Client: A lone arginine stands out in this site, on a loop beside a helix lined with glutamates. The protein is a putative Xre family DNA-binding protein from Nocardia asteroides, possibly just one domain of it.

The target sequence is: MAEHSSMDDLRRERRSRPDFDAAEYEAGRAEAILAIELAQAIRELRLELGLTQTQLAERAGLRQPEISRLESGGGTPTIGMLERLAHALEVRFVARFEKFDAA

The starting nanobody is: QVQLQESGGGLVQAGGSLRVSCAASGRTSSIKVTAWFRQAPGKEREFLAAMILGFILVYGDSVRGRFTISRDYAKNSVDLQLDGLRPEDTAVYYCAAQVTPQGFTKVEAYDYWGQGTQVTVSS

The two are predicted to dock like this:
């Protein structure tokens, strides 16, 4: 009787850890980190040009709240939005797939 | 620790081209920005180009259209293609890296530096 409960507890603990989709969790964490880093890069590029968020928004054909959300890491920009931002920030956005290196 | 090593410098005739490469070793996954600078004798270190997060390319005004930053997959390096070279481009070319994206054109914002590679352009 108690053996079944004890073994179930041990298996549940192992299952909760190995049952957790580590690949999906790591992908979500990686996405969040990239969003924060992109937000920081956009802000720094804007500041280097001496632009306010409103001025950047006007250049990019966006609204100021969209820039504010992006710079706080809260937005998920589309490819088109990134291209408009790159043009407004006087940079190039290049999309490519690269292999992970072991280094 | 991250170590950066430049290569590809040398002597080239005016109008020629040269490709300089920056190889990184150590904890390279921490690098978020790789940039190229140059320093001519008696001048301040000048920003040339940066690759931010692997997909944002920034160029200094003086080299826009002549220099191209790119990644070489086979060598796993960040390269700067120098086209239309003139004697005024003679300088030591430096690779630099940031682990936190900030102040991309400012020398003091870069955490790691290579030793530099000399580019000399003769008439």
């Amino acid at each position: 009787m108690a053996e079944h409960s004890s073994m179930d507890d041990l298996r549940r603990e192992r299952r909760s850890r190995p049952d957790f989709d580590a690949a999906e969790y790591e992908a979500g964490r990686a996405e969040a980190i990239l969003a924060i880093e992109l937000a920081q890069a956009i802000r720094e590029l804007r500041l280097e040009l001496g632009l306010t968020q409103t001025q950047l928004a006007e250049r990019a054909g966006l609204r100021q709240p969209e820039i504010s959300r992006l710079e706080s890491g809260g937005g998920t920009p589309t490819i088109g939005m990134l291209e408009r931002l790159a043009h407004a920030l006087e940079v190039r956005f290049v999309a490519r797939f690269e292999k992970f290196d072991a280094a | 620790q991250v170590q950066l090593q430049e290569s590809g410098g040398g002597l080239v005739q005016a109008g020629g081209s040269l490709r300089v490469s920056c190889a990184a070793s150590g904890r390279t996954s921490s690098i978020k920005v790789t940039a190229w600078f140059r320093q001519a004798p008696g001048k301040e270190r000048e920003f040339l180009a940066a690759m931010i997060l692997g997909f944002i390319l920034v160029y200094g005004d003086s080299v826009r259209g002549r220099f191209t930053i790119s990644r070489d997959y086979a060598k796993n390096s960040v390269d700067l293609q120098l086209d239309g070279l003139r004697p005024e481009d003679t300088a030591v070319y430096y690779c630099a890296a940031q682990v936190t994206p900030q102040g991309f054109t400012k020398v003091e914002a870069y955490d790691y530096w290579g030793q530099g590679t000399q580019v000399t352009v003769s008439s």

How do they meet?

Consultant: All structures here are models, and every verdict on binding is a prediction drawn from scoring them, not a measurement. Numbering runs sequentially along each chain, with no antibody scheme. The nanobody's CDR2 lies along the target loop from Val91 to Val94, forming backbone hydrogen bonds with Arg92 and Val94. CDR1 and CDR3 face the helix carrying Glu37, Gln40, Glu44 and Leu45.

Client: Mutations are all in the nanobody, and each round is compared with the current lead. What does I56N do?

Consultant: It is predicted to weaken binding. Ile56, in CDR2, packs against the target's Val91, whereas the asparagine variant cannot be placed reliably. A polar amide probably makes a poor partner for that nonpolar side chain.

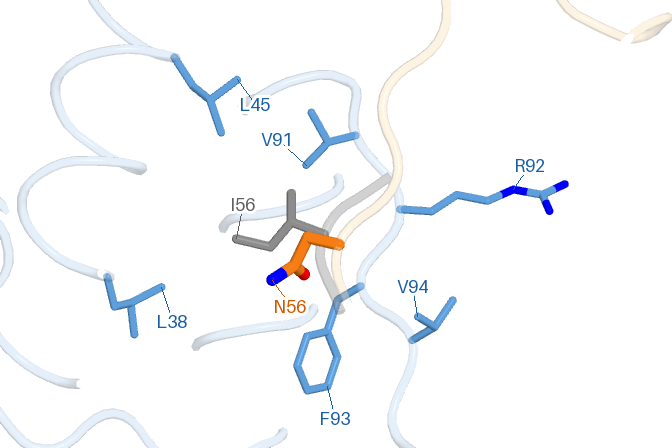
I56N laid onto the earlier pose near target Val91 and Phe93, with the old side chain gray, the new one orange and target residues blue. Here and below, any dashes link polar atoms that lie close in one sampled model; the discussion ignores those that don't recur across predictions.

Client: What about P101T with G103E, in CDR3?

Consultant: The pair is inferior by the score, and its pose is uncertain. Pro101 had a backbone hydrogen bond to the target's Gln40, while Gly103 grazed Glu44 and Glu48. A new glutamate might be repelled by those two, but either mutation could be responsible.

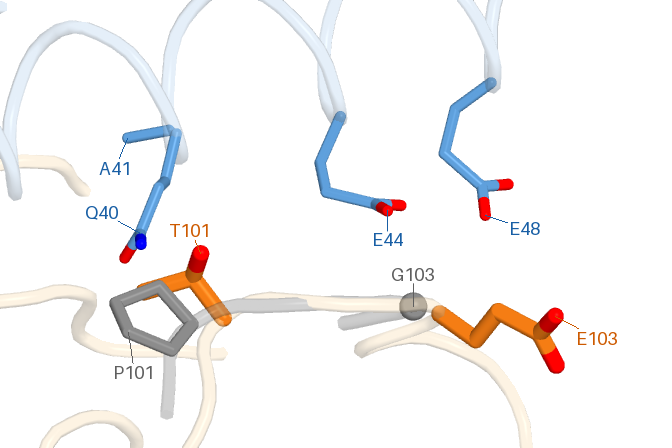
P101T and G103E beside target Gln40, Glu44 and Glu48.

Client: And K32Y, in CDR1?

Consultant: That is predicted to be damaging. Lys32 forms a salt bridge with the target's Glu37, which neutral tyrosine cannot reproduce. No dependable pose emerges, so blaming the lost charge is an inference.

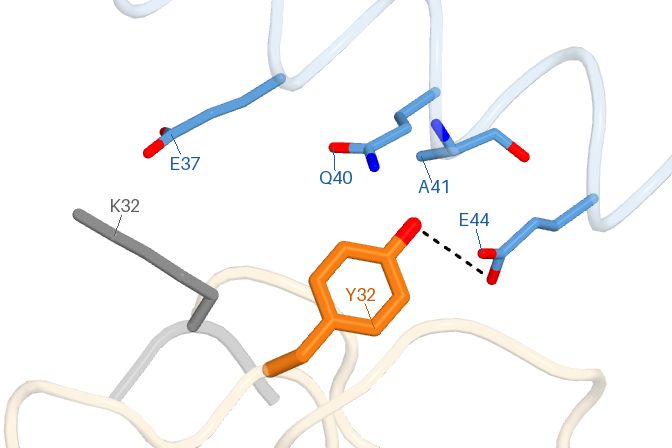
K32Y beside target Glu37 and Gln40.

Client: How does F55S fare?

Consultant: Predicted binding weakens, and the placement is again doubtful. Phe55, in CDR2, rests on the target's Leu34, Leu38, Phe93 and Val94, and its backbone bonds to Val94. Serine offers little surface and may be less inclined to hold the extended shape that backbone pairing needs.

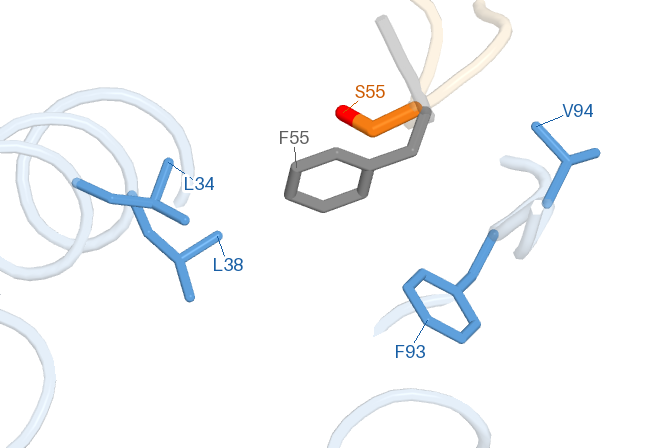
F55S laid onto the earlier pose near target Leu34, Leu38, Phe93 and Val94.

Client: What happens with I52Y, also in CDR2?

Consultant: It too is inferior by the score, with no trustworthy pose. Ile52 only brushes the target's Ala41 and Leu45, and a tyrosine ring may be too bulky for that space. The starting design remains the current lead.

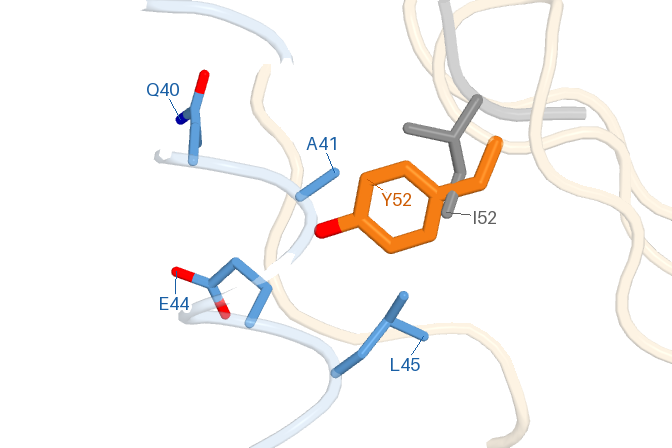
I52Y beside target Ala41 and Leu45.

Client: What does P101F do?

Consultant: It is predicted to strengthen binding and becomes the current lead. In place of proline's backbone bond to Gln40, the ring lies against the target's Glu37, Gln40 and Ala41. Alanine's small size plausibly leaves room to cover the helix there. The nanobody's Thr105 also gains a backbone hydrogen bond to the target's Glu48.

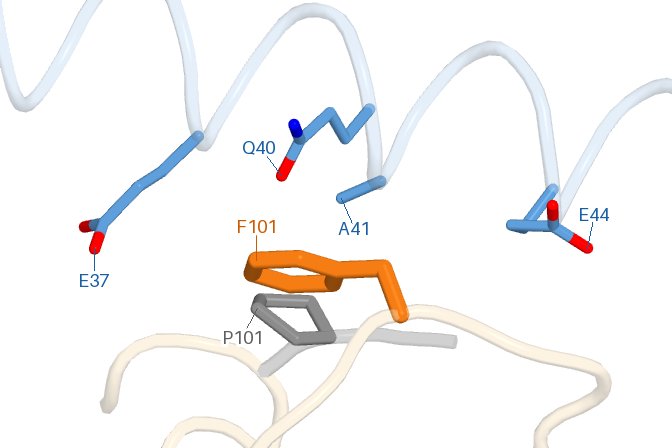
P101F beside target Glu37, Gln40 and Ala41.

Client: On that design, what about L57E with F101L?

Consultant: Together they are predicted to be advantageous, and both carry forward. Position 57, in CDR2, keeps its backbone bond to the target's Arg92 and its contact with Val94, while glutamate adds packing and a salt bridge with Arg92. Leu101 still meets Glu37 and Gln40 but leaves Ala41. Within the nanobody, Gln102 gains contact with the target, while Ile52 and Thr105 lose some. The charge pair is an appealing explanation, though this round doesn't isolate it.

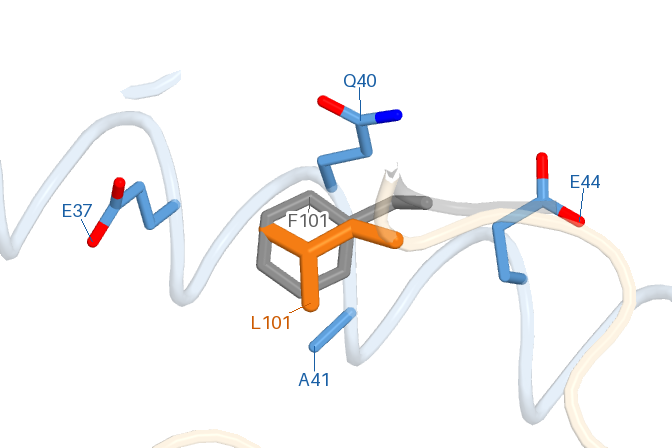
F101L beside target Glu37, Gln40 and Ala41.

Client: How about L53F in CDR2, with T100R and T105N in CDR3?

Consultant: This set is predicted to weaken binding. Phe53 extends leucine's contact with the target's Glu37 to Gln40 and Ala41. Asn105 hydrogen-bonds to Glu48, which threonine only skimmed, and Arg100 finds no stable partner. Meanwhile the nanobody's Lys32 and Leu101 stop packing against Glu37, and Gln102 against Glu44. The larger ring may crowd its neighbours, but no single mutation can be blamed.

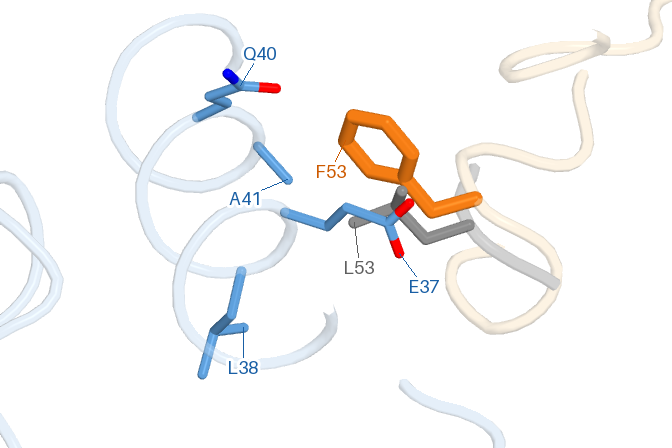
L53F beside target Glu37, Gln40 and Ala41.

Client: And F55I, Q102K and F104P together?

Consultant: They are predicted to be tolerated, leaving the current lead in place. Ile55 keeps the backbone bond to the target's Val94 but gives up Leu34 and Leu38. In CDR3, Lys102 hardly reaches Glu44, where glutamine packed. Pro104 retains Leu45 and Glu48, losing phenylalanine's contacts with Ala41 and Glu44 and its backbone bond to Glu48. New contacts from the nanobody's Ile52 and Thr105 may compensate.

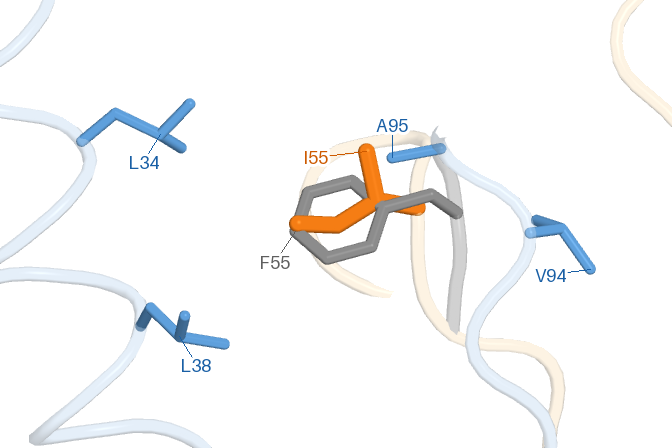
F55I beside target Leu34, Leu38 and Val94.

Client: What if F55I and F104P come with V58K instead?

Consultant: That combination is superior by the score, and all three enter the current lead. Lys58, in CDR2, keeps valine's contact with the target's Val91 and also reaches Leu45. Ile55 preserves its backbone bond, Pro104 rests on Glu48, and the nanobody's Ile52 and Thr105 again engage the helix. Lysine's long carbon chain and positive tip could suit a nonpolar patch edged by glutamates. However, Gln102 is also retained this time, so Lys58 cannot take sole credit.

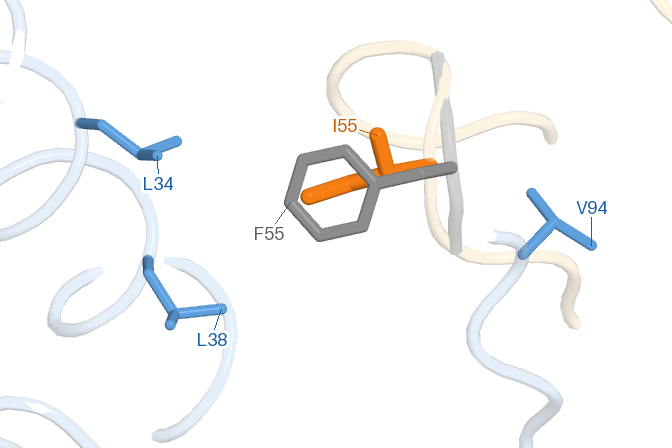
F55I beside target Leu34, Leu38 and Val94.

Client: What does T105S do alone?

Consultant: Predicted binding is about unchanged, so the current lead stays. Serine keeps both the backbone and side-chain hydrogen bonds to the target's Glu48, losing only threonine's packing. That suggests the hydroxyl matters more than the methyl group.

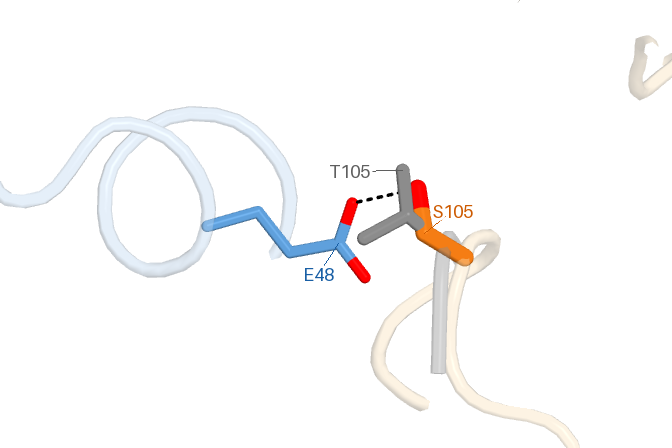
T105S beside target Glu48.

Client: And T105S with S30T and V107P?

Consultant: These are also predicted to be tolerated, and are not carried forward. Positions 30, in CDR1, and 107, in CDR3, have no lasting contact with the target before or after. Ser105 again bonds to the target's Glu48. The nanobody's Lys58 gains a salt bridge to that glutamate, with no clear benefit.

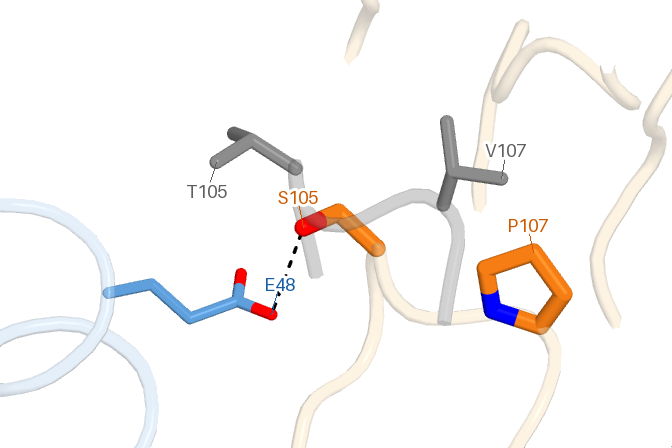
T105S and V107P, with target Glu48.

Client: What about P104K?

Consultant: It is predicted to weaken binding greatly. Proline packed against the target's Glu48, but lysine lies on Leu45 and forms no salt bridge, despite the acids nearby. The nanobody's Ile52 loses Leu45, and Thr100 and Leu101 lose their backbone bonds to Gln40. A flexible, charged residue here seems to unsettle CDR3 in a way that the nonpolar rings of proline and phenylalanine do not.

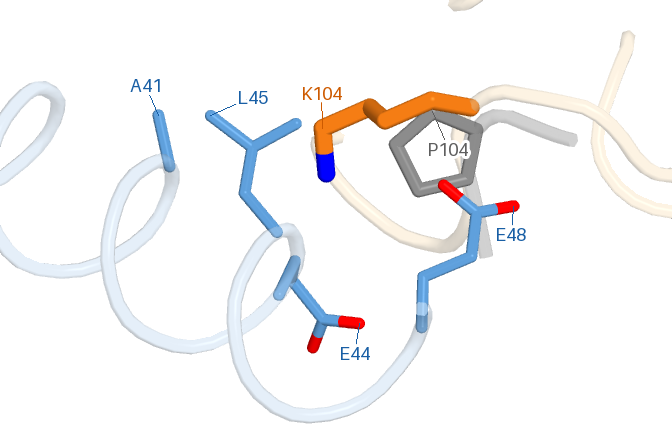
P104K beside target Glu44, Leu45 and Glu48.

Client: How do I52V, G103K and P104H fare?

Consultant: They are far inferior by the score. His104 touches the target's Leu45 and hydrogen-bonds to Glu48, and Lys103 packs against Glu48. Yet glycine's backbone bond to Glu44 disappears, as do the bonds from the nanobody's Thr100 and Leu101 to Gln40. The shorter Val52 also loses Leu45. The new contacts apparently fail to make up for a disturbed loop, though the blame can't be divided.

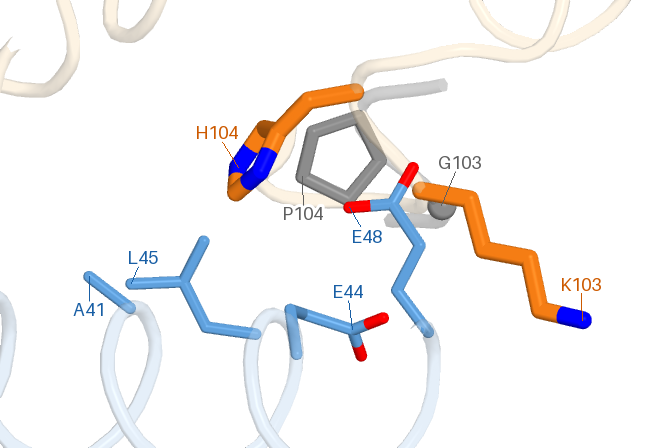
P104H and G103K beside target Glu44, Leu45 and Glu48.

Client: And Q102R with P104K?

Consultant: A large loss of binding is predicted again. Arg102 scarcely touches the target's Glu44, and Lys104 swaps proline's packing for a backbone bond to Glu48. CDR3 loses its backbone bonds to Gln40 and Glu44. Since P104K alone is predicted to be so damaging, it could account for this without any help from the arginine.

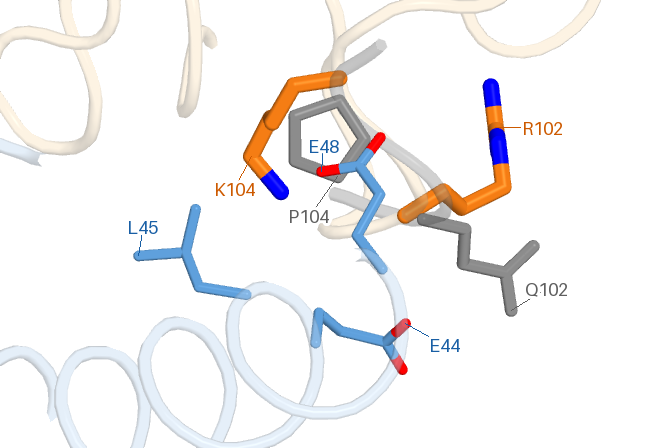
P104K and Q102R beside target Glu44, Leu45 and Glu48.

Client: What happens with T100H and L101H?

Consultant: The pair comes out about level by the score and isn't kept. Both positions lose their backbone bonds to the target's Gln40, and His100 makes no consistent contact. His101 leaves Glu44 but still covers Gln40 and Ala41, adding a hydrogen bond to Glu37 that may offset the losses. So the Gln40 bonds alone probably don't explain the preceding drops.

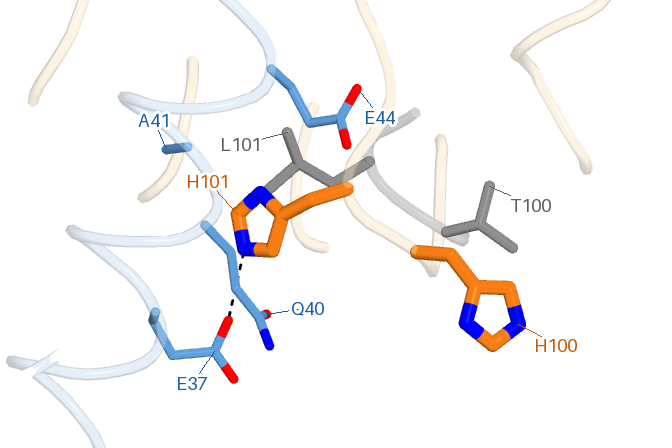
L101H and T100H beside target Glu37, Gln40 and Ala41.

Client: How about I55T with L101I?

Consultant: They are predicted to be neutral, so the current lead holds. Thr55 keeps the backbone bond to the target's Val94 and adds contact with Phe93. Ile101 covers Gln40, Ala41 and Glu44 as leucine did, without the backbone bond. Threonine, like isoleucine and phenylalanine, favors extended backbones, which may be why it passes where serine fared poorly in the starting design.

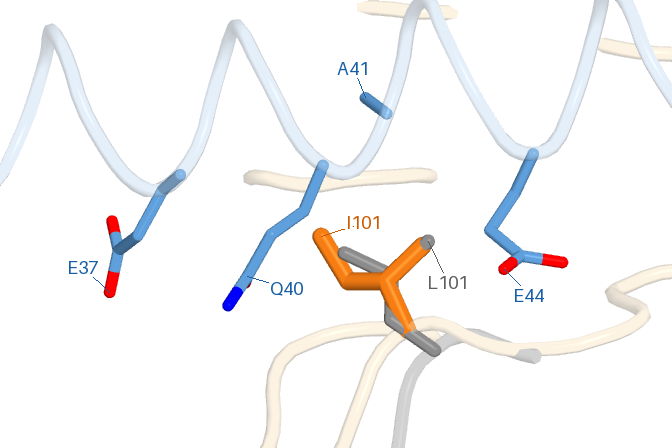
L101I beside target Gln40, Ala41 and Glu44.

Client: And T100G, Q102K and T105S?

Consultant: Little change in binding is predicted, and they are not adopted. Gly100 drops the bond to the target's Gln40, Lys102 only grazes Glu44, and Ser105 maintains its bonds to Glu48. The nanobody's Lys58 again pairs with Glu48. Positions 100 and 102 appear forgiving, and this extra positive charge brings no evident reward.

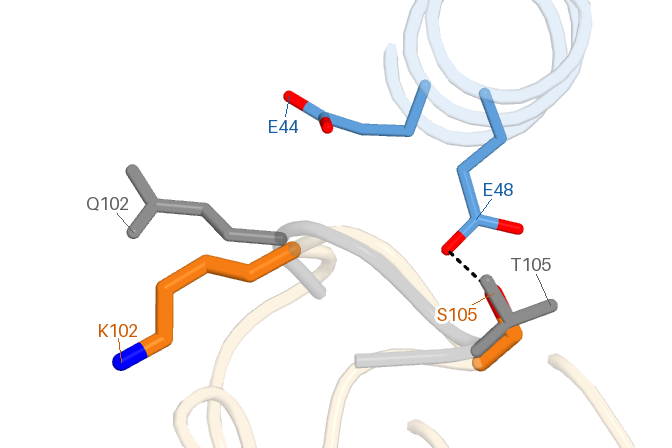
T105S and Q102K beside target Glu44 and Glu48.

Client: Which design is best overall?

Consultant: The one from the round combining F55I, V58K and F104P, which also carries L57E and leucine at position 101. It is far superior to the start by the score, and its interface is modelled with confidence.

Its sequence is: QVQLQESGGGLVQAGGSLRVSCAASGRTSSIKVTAWFRQAPGKEREFLAAMILGIIEKYGDSVRGRFTISRDYAKNSVDLQLDGLRPEDTAVYYCAAQVTLQGPTKVEAYDYWGQGTQVTVSS

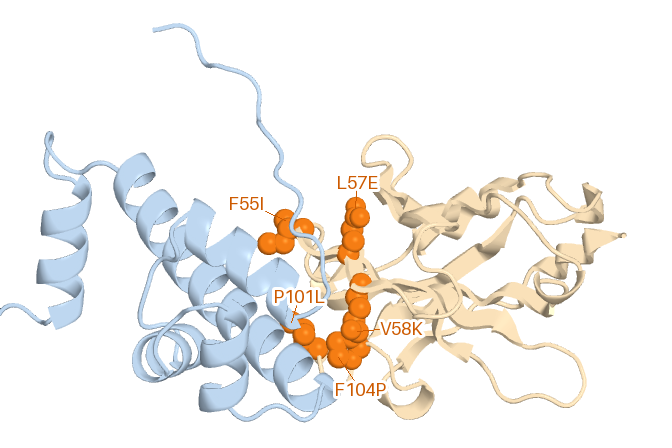
The whole final complex, with the target pale blue, the nanobody pale orange and side chains that differ from the start as orange spheres.

Client: So what does this target want from a binder?

Consultant: Along the target's loop, the predictions favor backbone pairing from nanobody positions 55 and 57 to Val94 and Arg92. That goes with a strand-friendly residue at 55, a nonpolar isoleucine at 56 against Val91, and glutamate at 57 facing Arg92. Isoleucine at 52 and lysine at 58 cover the target's Leu45, although Glu57 and Lys58 each arrived alongside other mutations.

Along the helix, they favor lysine at 32 for the target's Glu37, a medium or large side chain at 101 over Gln40 and Ala41, glycine at 103, proline at 104, and a small hydroxyl residue at 105 for Glu48.

They argue against tyrosine at 32 or 52, serine at 55, asparagine at 56 and, most strongly, lysine at 104. Combinations with a charged residue at 103 or histidine at 104 also fare poorly. Acidic as this helix is, the predictions favor a CDR3 that fits it closely over one that simply carries more positive charge.